Researcher: A glutamate on one helix of the target, demethylrebeccamycin-D-glucose O-methyltransferase, hydrogen-bonds to both the backbone and the side chain of a threonine in our antibody Fv.

The target is: MKKSAEGFARVAREVFAPIYPVIAQQALAWSGIRDGIALDLGSGPGLLSVALAKKSDLVVVALDADPAMSLIARTTAAGSAGRVIPVTGDVHCMPIRDNNVSLVVSRGSIYFWEDRPRAFLEIERVLRPGGVAYVGGSFGTPELREAIFTKMRQRNPNWDSDVARRSGQATPGTLRRELAESGVVHARLREEEEGMWVEIRKDAISPRAR

The starting design is: VH: EVKLLESGPGLVQPSQTLSLTCTVSGFSLTDYTMSWVRQPPGKGLEWIAAIYWSGSTSYNSALKSRLSINRDTSKSQVFLKMNSLQTEDTAIYFCTRLDAPTLEFYWGPGTMVTVSS VL: DIQMTQSPPSLSASLGDKVTITCQASQDIVELLAWYQQKPGKAPRQLIRYASVLMLGTPSRFSGSGSGRDFSFSISNVASEDIASYYCLQLFSLRTFGAGTKLEIK

In silico complex, binder last:
């Protein structure tokens, strides 16, 4: 249990680390959001959360279901001047108020969500008016994906089959169906060589108040 | 030993289609990203297109409507086609391979293409 | 596409000088920038990856720095073998070369 969380954290630092500043910059550029609260879902050791905080004025809640990961994320966040806050929680029922979060990001977690329609609805619930979420398994750029695959094949003989299994659990067709089931109002998929993003947006003007 | 060698027609006429081949050895195309870069005489480098290890492609947006990049992995060949050639397409065309862990590009020697009536 | 603005377009230097070339990206590209040297009649040779990391075999008189949008490349103690054109390349979104800088020795 503790060994598994430390193993994940080591792989993130040694192999995946270059993607987190790139993904953070992509999310900030696409959204135009620079301050407020961000939520990193399935944050693991917190490397994406730290990258977001470093490139913005956001306060980042690093949410992970595994308390061992939240403990590791506390160590990762030590240099972030209190702007990265690890929290143990469930994406299907987040300890976050309605309309509270400016930006949601999640990288590499979506494959493990047992009820993605419920998770998508929870994401829409916590987003503030004008907020946006990016949820997916992107590797940042095609070149970084190639570099990571090369390194991971050397470390894990089952890497290609593990990737194929995860991708098969969350195909674009499956995700489109699950987004429709969720009832989220504004969502789309972005499919690229380096990976895929689900984008969920919330209207800047509350339609229900009118 | 990694080798890349471009081949092409040398001289072509305006409005014709350019077809270039990069023949590679020492590695599998299913493991590496390949790309094309061109350089007009006396001018700078211009990236044209890439074909990723997965077979997916990307193109320079200014040239995209005229370009196609493909490969035959069994023959270890990468192909570039460019339609509607103009004299401004006169350049040396280089084939490149990405070494992903280092982000180093291996370059072929290039092949000169002259577009002239 | 991301545009790369490279300055200056040409340089004239004496042996032993320090020269500096800059590239500015139209958006934040983190550190996903490479520097290339191309001698007349030759294929380009990569000198630097990730904005500042020297490739194997690159002399230590070459250096790179920068992050985000603003990048610099310097040659200390310019030597006659440094006569070449120099290019930056961004790899954040697709690929874009700078227009190049031609270095000549006085």
């Amino acid at each position: 249990m503790k060994k598994s969380a430390e193993g994940f954290a080591r792989v993130a630092r040694e192999v995946f680390a270059p993607i987190y500043p790139v993904i953070a910059q992509q999310a900030l550029a696409w959204s135009g959001i620079r301050d407020g609260i961000a939520l990193d879902l399935g944050s693991g050791p917190g490397l994406l959360s730290v990258a977001l905080a470093k490139k913005s004025d956001l306060v980042v809640v690093a949410l992970d279901a595994d308390p061992a990961m939240s403990l590791i994320a506390r160590t990762t966040a030590a240099g972030s001047a209190g702007r990265v806050i690890p929290v143990t929680g469930d994406v299907h029922c987040m300890p976050i108020r309605d309309n509270n979060v400016s930006l949601v990001v999640s990288r590499g977690s979506i494959y493990f969500w047992e009820d993605r329609p419920r998770a998508f609805l929870e994401i829409e619930r916590v987003l503030r008016p004008g907020g946006v979420a990016y949820v997916g398994g992107s590797f940042g750029t095609p070149e970084l994906r190639e570099a990571i695959f090369t390194k991971m094949r050397q470390r894990n003989p089952n890497w290609d089959s593990d990737v194929a299994r995860r991708s098969g659990q969350a195909t674009p067709g499956t995700l489109r169906r699950e987004l429709a089931e969720s009832g989220v109002v504004h969502a789309r998929l972005r499919e690229e060589e380096e990976g895929m993003w689900v984008e969920i947006r919330k209207d800047a003007i509350s339609p229900r108040a009118r | 030993e990694v080798k890349l060698l471009e081949s092409g027609p040398g001289l072509v006429q305006p409005s014709q289609t350019l077809s270039l081949t990069c023949t590679v050895s020492g590695f599998s195309l299913t493991d590496y990203t390949m790309s094309w870069v061109r350089q007009p005489p006396g001018k700078g480098l211009e990236w044209i297109a890439a074909i990723y290890w997965s077979g997916s492609t990307s193109y320079n947006s200014a040239l995209k409507s005229r370009l196609s990049i493909n490969r035959d992995t069994s023959k270890s060949q990468v192909f570039l086609k460019m339609n509607s050639l103009q004299t401004e397409d006169t350049a040396i065309y280089f084939c490149t391979r990405l070494d992903a862990p280092t982000l180093e590009f291996y370059w072929g020697p290039g092949t000169m293409v002259t577009v002239s009536s | 596409d991301i545009q790369m603005t490279q300055s200056p377009p040409s340089l004239s230097a004496s042996l032993g000088d320090k020269v500096t070339i800059t590239c500015q990206a139209s958006q934040d590209i983190v550190e996903l920038l490479a520097w290339y040297q191309q001698k007349p009649g030759k294929a380009p040779r990569q000198l630097i990856r990730y904005a500042s990391v020297l490739m194997l075999g690159t002399p230590s008189r070459f250096s790179g720095s920068g992050s985000g949008r603003d990048f610099s490349f310097s040659i200390s103690n310019v030597a006659s073998e440094d006569i070449a054109s120099y290019y930056c390349l961004q790899l954040f979104s697709l690929r874009t070369f700078g227009a190049g800088t031609k270095l000549e020795i006085k």

How should I read the changes?

Modeller: Every structure and binding outcome here is a computational prediction, with nothing measured. Numbering runs sequentially along each chain, not by an antibody scheme. Binder residues carry VH or VL, and the rest are the target's. That pair is E146 and VH T33.

Researcher: The first step is VH T33→V + VH Y52→R + VH L103→V + VL D28→G. Besides that threonine, it replaces a tyrosine against P142 and E193, a leucine grazing E143, and an aspartate that touches Q25 and forms a salt bridge with K55.

Modeller: The modelled interface deteriorates sharply, leaving no reliable pose. Losing the threonine hydroxyl and the salt bridge could both matter, but the changes can't be separated.

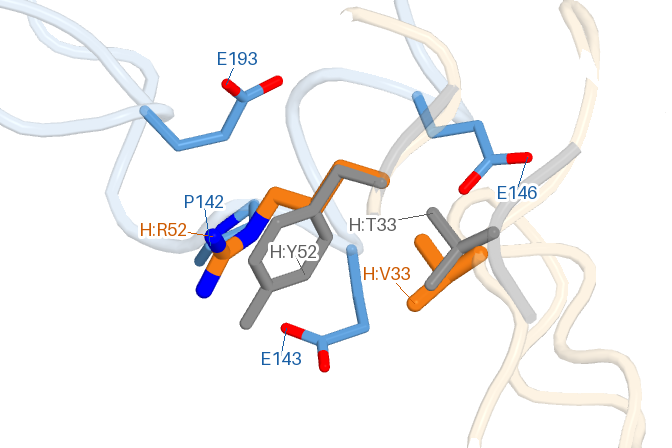
VH Y52→R and VH T33→V overlaid on the earlier pose near P142, E143, E146 and E193, with old side chains gray, new ones orange and target residues blue. Dashes in these pictures mark polar contacts in a single prediction; a bond that most other predictions lack is treated as absent in the text.

Researcher: What about VH D31→N + VH A100→L + VL V30→E + VL L32→F? In CDR-H1, VH D31 brushes E146, which VH A100 contacts from CDR-H3. In CDR-L1, VL V30 lies against P21, V22 and Q25, and VL L32 against V22.

Modeller: It comes out far behind in the prediction, with its placement uncertain. A charge beside nonpolar P21 and V22 may be costly, as may the added bulk.

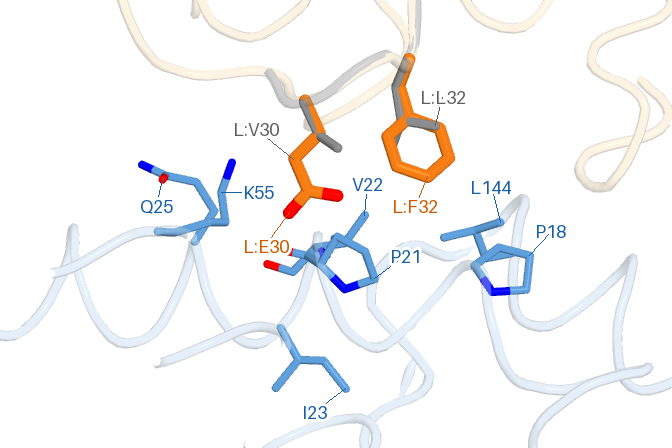
VL V30→E and VL L32→F overlaid on the earlier pose near P21, V22 and Q25.

Researcher: Next is VH D31→N + VH Y32→N + VH T33→K + VL L91→Y. The first two only skim E146, VH T33 bonds to it, and VL L91 rests against E143.

Modeller: The modelled interface deteriorates badly, and no trustworthy pose emerges. Lysine complements glutamate in charge, but may be too long to replace threonine's close hydrogen bond. The other changes could equally be responsible.

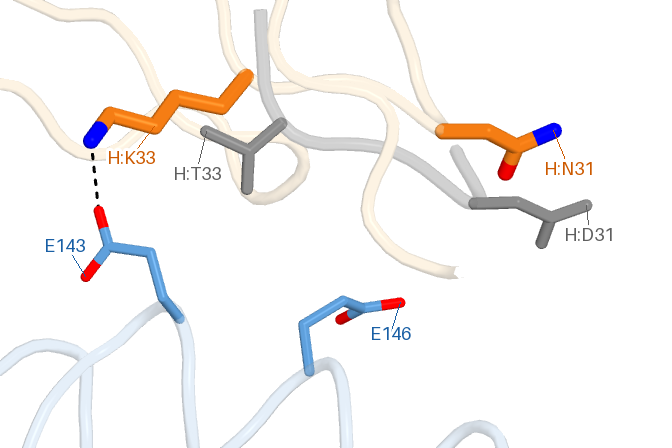
VH T33→K and VH D31→N with E143 and E146.

Researcher: And VL Y50→W + VL F92→W? The CDR-L2 tyrosine just reaches L144, while the CDR-L3 phenylalanine covers V22, Q25 and Q26.

Modeller: This falls far behind in the prediction, without a dependable pose. Tryptophan may be too large at either site.

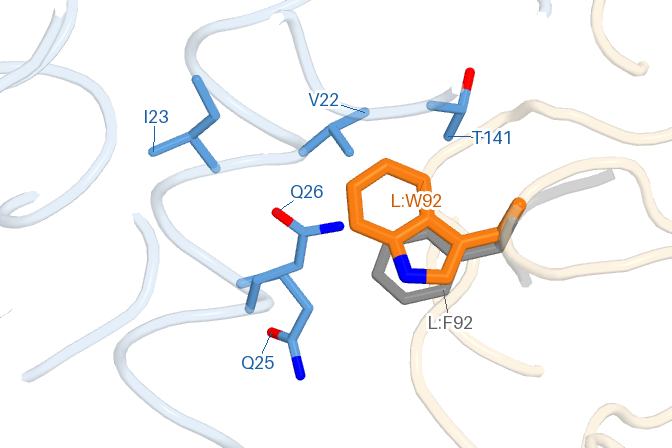
VL F92→W overlaid on the earlier pose near V22, Q25 and Q26.

Researcher: What does VL D28→R do alone, replacing the aspartate beside Q25 and K55?

Modeller: The modelled interface deteriorates steeply, and the binder's position becomes unclear. Reversing the charge probably turns attraction to K55 into repulsion.

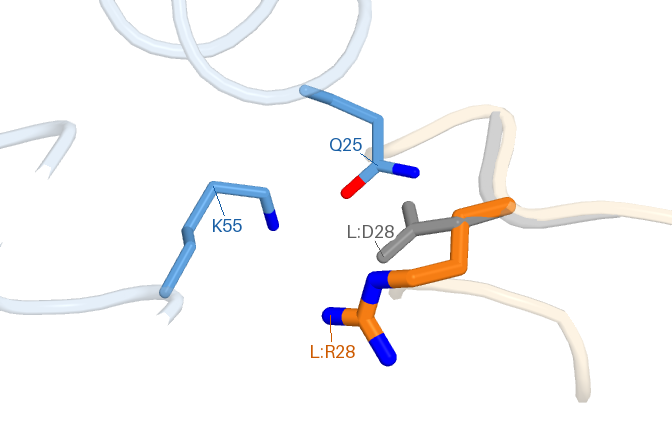
VL D28→R overlaid on the earlier pose beside Q25 and K55.

Researcher: Now take VH T33→Y + VH Y52→A + VH S54→P + VL R95→Q. VH T33 bonds to E146, VH Y52 meets P142 and E193, VH S54 hydrogen-bonds to E193, and VL R95 forms a salt bridge with E143.

Modeller: It ends up far behind in the prediction, with no credible pose. Contacts to the acidic patch are disturbed together, and proline may also distort CDR-H2.

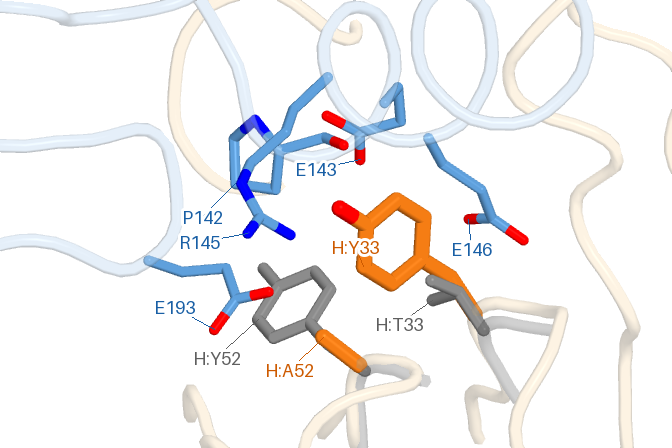
VH T33→Y and VH Y52→A overlaid on the earlier pose near P142, E146 and E193.

Researcher: How about VH W53→N + VL R95→N? The CDR-H2 tryptophan lies across R145 and E146, and the arginine pairs with E143.

Modeller: The modelled interface improves, and this becomes the working design. VH N53 touches E146 and hydrogen-bonds to T150, while VL N95 only grazes E143. The pose shifts: VH T33 and VH Y52 gain contact with E143, and the tyrosine with E146. VH T33 loses its side-chain bond to E146, and VH Y52 and VH S54 let go of E193. Smaller side chains may let the binder reseat, though neither change is isolated. The E143 salt bridge appears dispensable.

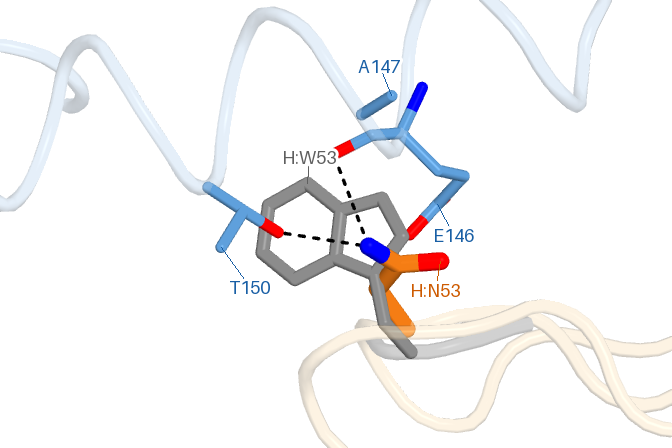
VH W53→N with E146, A147 and T150, the old binder overlaid on the new pose.

Researcher: On that design, what about VH L98→F? This CDR-H3 leucine sits against E143.

Modeller: It comes out ahead in the prediction and is carried forward. The ring reaches both E143 and E146, and the pose shifts again. VH T33 regains its hydrogen bonds to E146 and VH Y52 returns to E193, as both give up their recently gained contacts. The broader side chain may fill the space along this helix better.

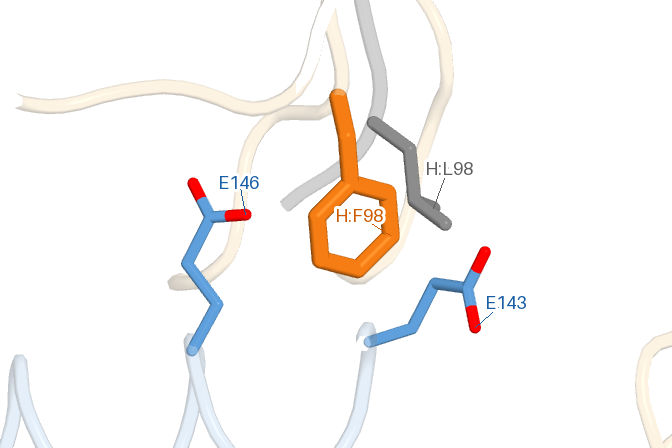
VH L98→F with E143 and E146, the old binder overlaid on the new pose.

Researcher: Then comes VH Y52→K + VL D28→E + VL Y50→F + VL F92→Y. VH Y52 contacts P142 and E193, VL D28 meets Q25 and K55, VL Y50 skims P18 and L144, and VL F92 covers V22, Q25 and Q26.

Modeller: The modelled interface deteriorates heavily, and the pose is unresolved. Lysine gives up the ring against P142, the least conservative change, but the subtler VL changes aren't cleared.

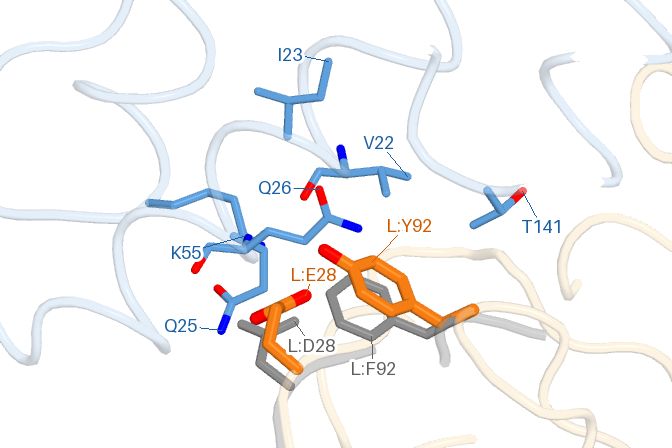
VL F92→Y and VL D28→E overlaid on the earlier pose near V22, Q25, Q26 and K55.

Researcher: What happens with VH S54→R + VL S93→K? The VH serine hydrogen-bonds to E193, and the VL serine has no lasting target contact.

Modeller: That comes out behind in the prediction. VH R54 forms a salt bridge with E193 and bonds to its backbone, but also lies against positively charged R145. VL K93 finds no steady partner, while VL V30 gains contact with V22. Repulsion might offset the new bonds, or the lysine might carry the cost.

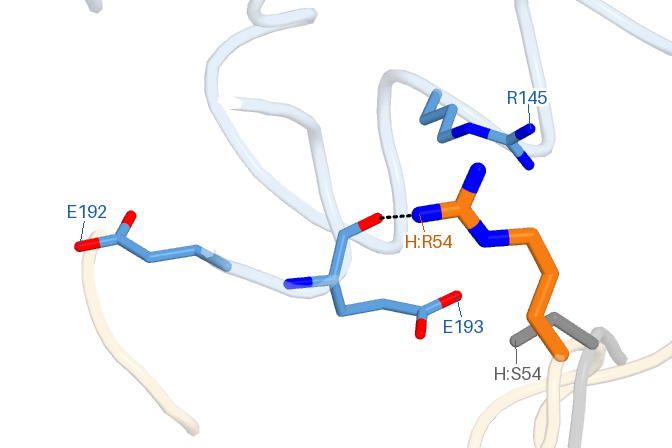
VH S54→R with R145, E192 and E193.

Researcher: Consider VH Y52→R + VH S56→G + VL D28→G + VL F92→N. The old residues supply the ring against P142 and E193, a hydrogen bond to E193, the K55 salt bridge, and the cover over V22, Q25 and Q26.

Modeller: The prediction puts it far behind, with no settled pose. Both chains surrender contacts, so the loss may be shared.

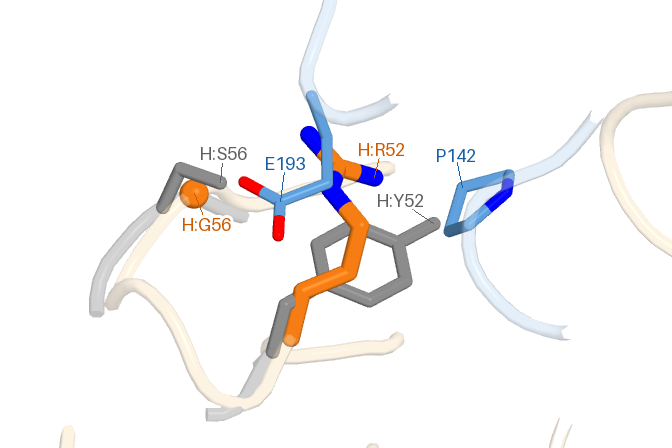
VH Y52→R and VH S56→G overlaid on the earlier pose near P142 and E193.

Researcher: And VH S58→R alone? That CDR-H2 serine makes no steady contact with the target.

Modeller: The modelled interface deteriorates greatly, and the binder can't be placed reliably. No direct contact is at stake, so the contacts don't explain it.

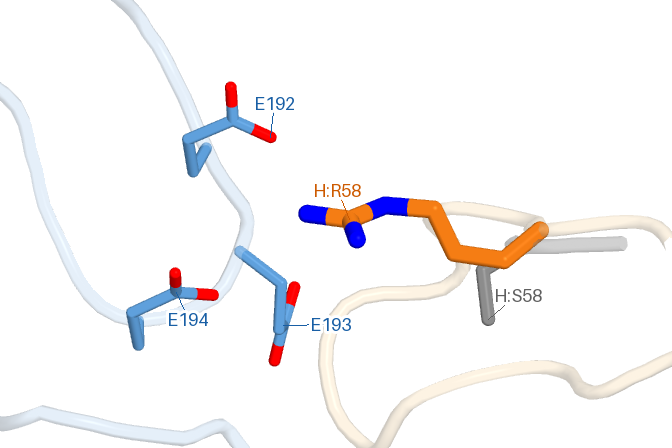
VH S58→R overlaid on the earlier pose near E192, E193 and E194.

Researcher: What about VH S54→R + VH S58→R + VH F98→L + VL L94→G? VH S54 bonds to E193, VH F98 touches E143 and E146, and the other two have no regular target partner.

Modeller: This comes out far ahead in the prediction and becomes the working design. VH R54 again pairs with E193 and bonds to its backbone, despite lying against R145. VH L98 keeps only E143, and neither VH R58 nor VL G94 holds a target contact. VH N53 picks up E146, and VL V30 adds V22 and K55.

Both arginines appeared in losing steps, and the leucine undoes an earlier gain, so context seems decisive. Glycine might let CDR-L3 relax, but nothing isolates its effect.

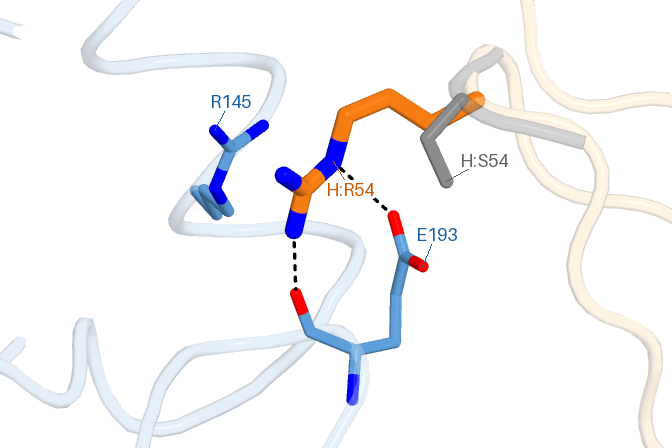
VH S54→R with R145 and E193.

Researcher: From there, take VH N53→G + VH L98→I + VL F92→L + VL N95→Q. VH N53 touches E146, VH L98 meets E143, VL F92 covers V22, Q25 and Q26, and VL N95 brushes E143.

Modeller: The modelled interface deteriorates markedly. Contacts with E143 persist, and the backbones of VH G53 and VH R54 bond to E193. However, VH R54 loses its salt bridge, VL L92 reaches only V22, and VL V30 leaves K55. Those losses plausibly outweigh the new bonds.

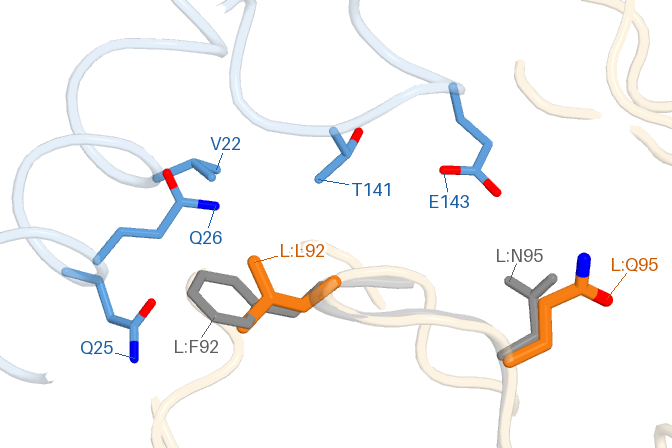
VL F92→L and VL N95→Q with V22, Q25, Q26 and E143.

Researcher: What about VL D28→L alone, where the aspartate touches Q25 and pairs with K55?

Modeller: It lands far behind in the prediction. Leucine still touches Q25 but can't form the salt bridge, and VL V30 loses K55 too. Together with the arginine result, this suggests the negative charge matters here.

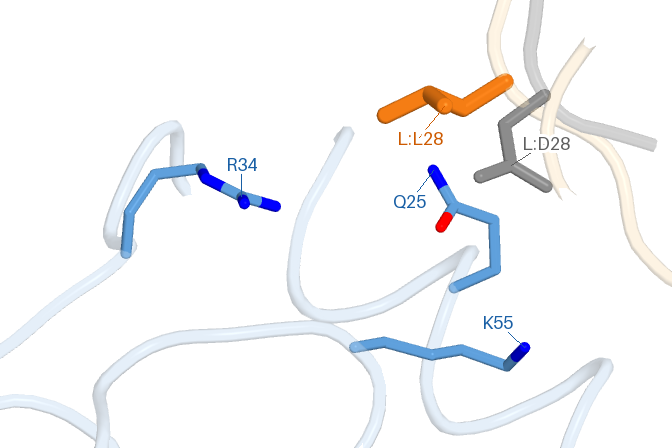
VL D28→L with Q25, R34 and K55.

Researcher: Which design is best overall?

Modeller: The one from step 13, which is far ahead of the start in the prediction and has a confidently modelled interface. It carries VH W53→N + VH S54→R + VH S58→R + VL L94→G + VL R95→N.

Its sequence is: VH: EVKLLESGPGLVQPSQTLSLTCTVSGFSLTDYTMSWVRQPPGKGLEWIAAIYNRGSTRYNSALKSRLSINRDTSKSQVFLKMNSLQTEDTAIYFCTRLDAPTLEFYWGPGTMVTVSS VL: DIQMTQSPPSLSASLGDKVTITCQASQDIVELLAWYQQKPGKAPRQLIRYASVLMLGTPSRFSGSGSGRDFSFSISNVASEDIASYYCLQLFSGNTFGAGTKLEIK

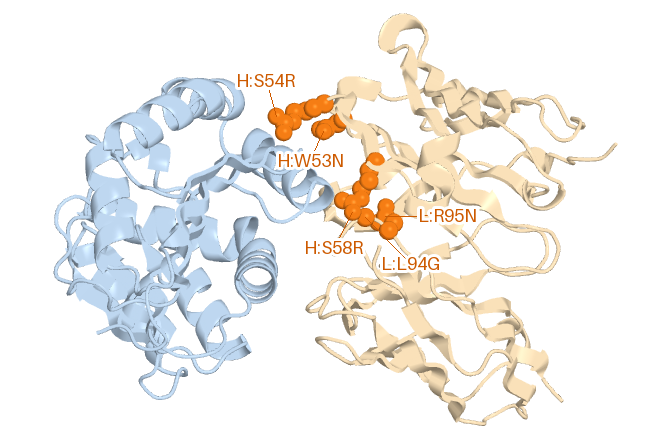
The whole final complex, with the target pale blue, the binder pale orange and side chains that differ from the start as orange spheres.

Researcher: So what does this target want from a binder?

Modeller: The predictions favor an aspartate at VL 28 facing K55, the best-isolated preference. Beside it, they favor nonpolar VL V30, VL L32 and VL F92 around V22, with VL Y50 against P18.

On the acidic side, they favor VH T33 hydrogen-bonding to E146, small VH N53 and VH A100 nearby, and VH P101 against T150. VH Y52 supplies a ring against P142, while VH R54 and VH S56 bond to E193. VH L98 and VH L103 meet E143 with nonpolar side chains, and no salt bridge seems needed there. Most of these preferences rest on modelled contacts and grouped changes, so they are less certain.

Avoid removing the charge at VL 28, and be wary of replacing VH T33, VH Y52 or VL F92. Don't assume that added positive charge suits the glutamates: the arginines at VH 54 and VH 58 are favored only together, alongside VH L98 and VL G94.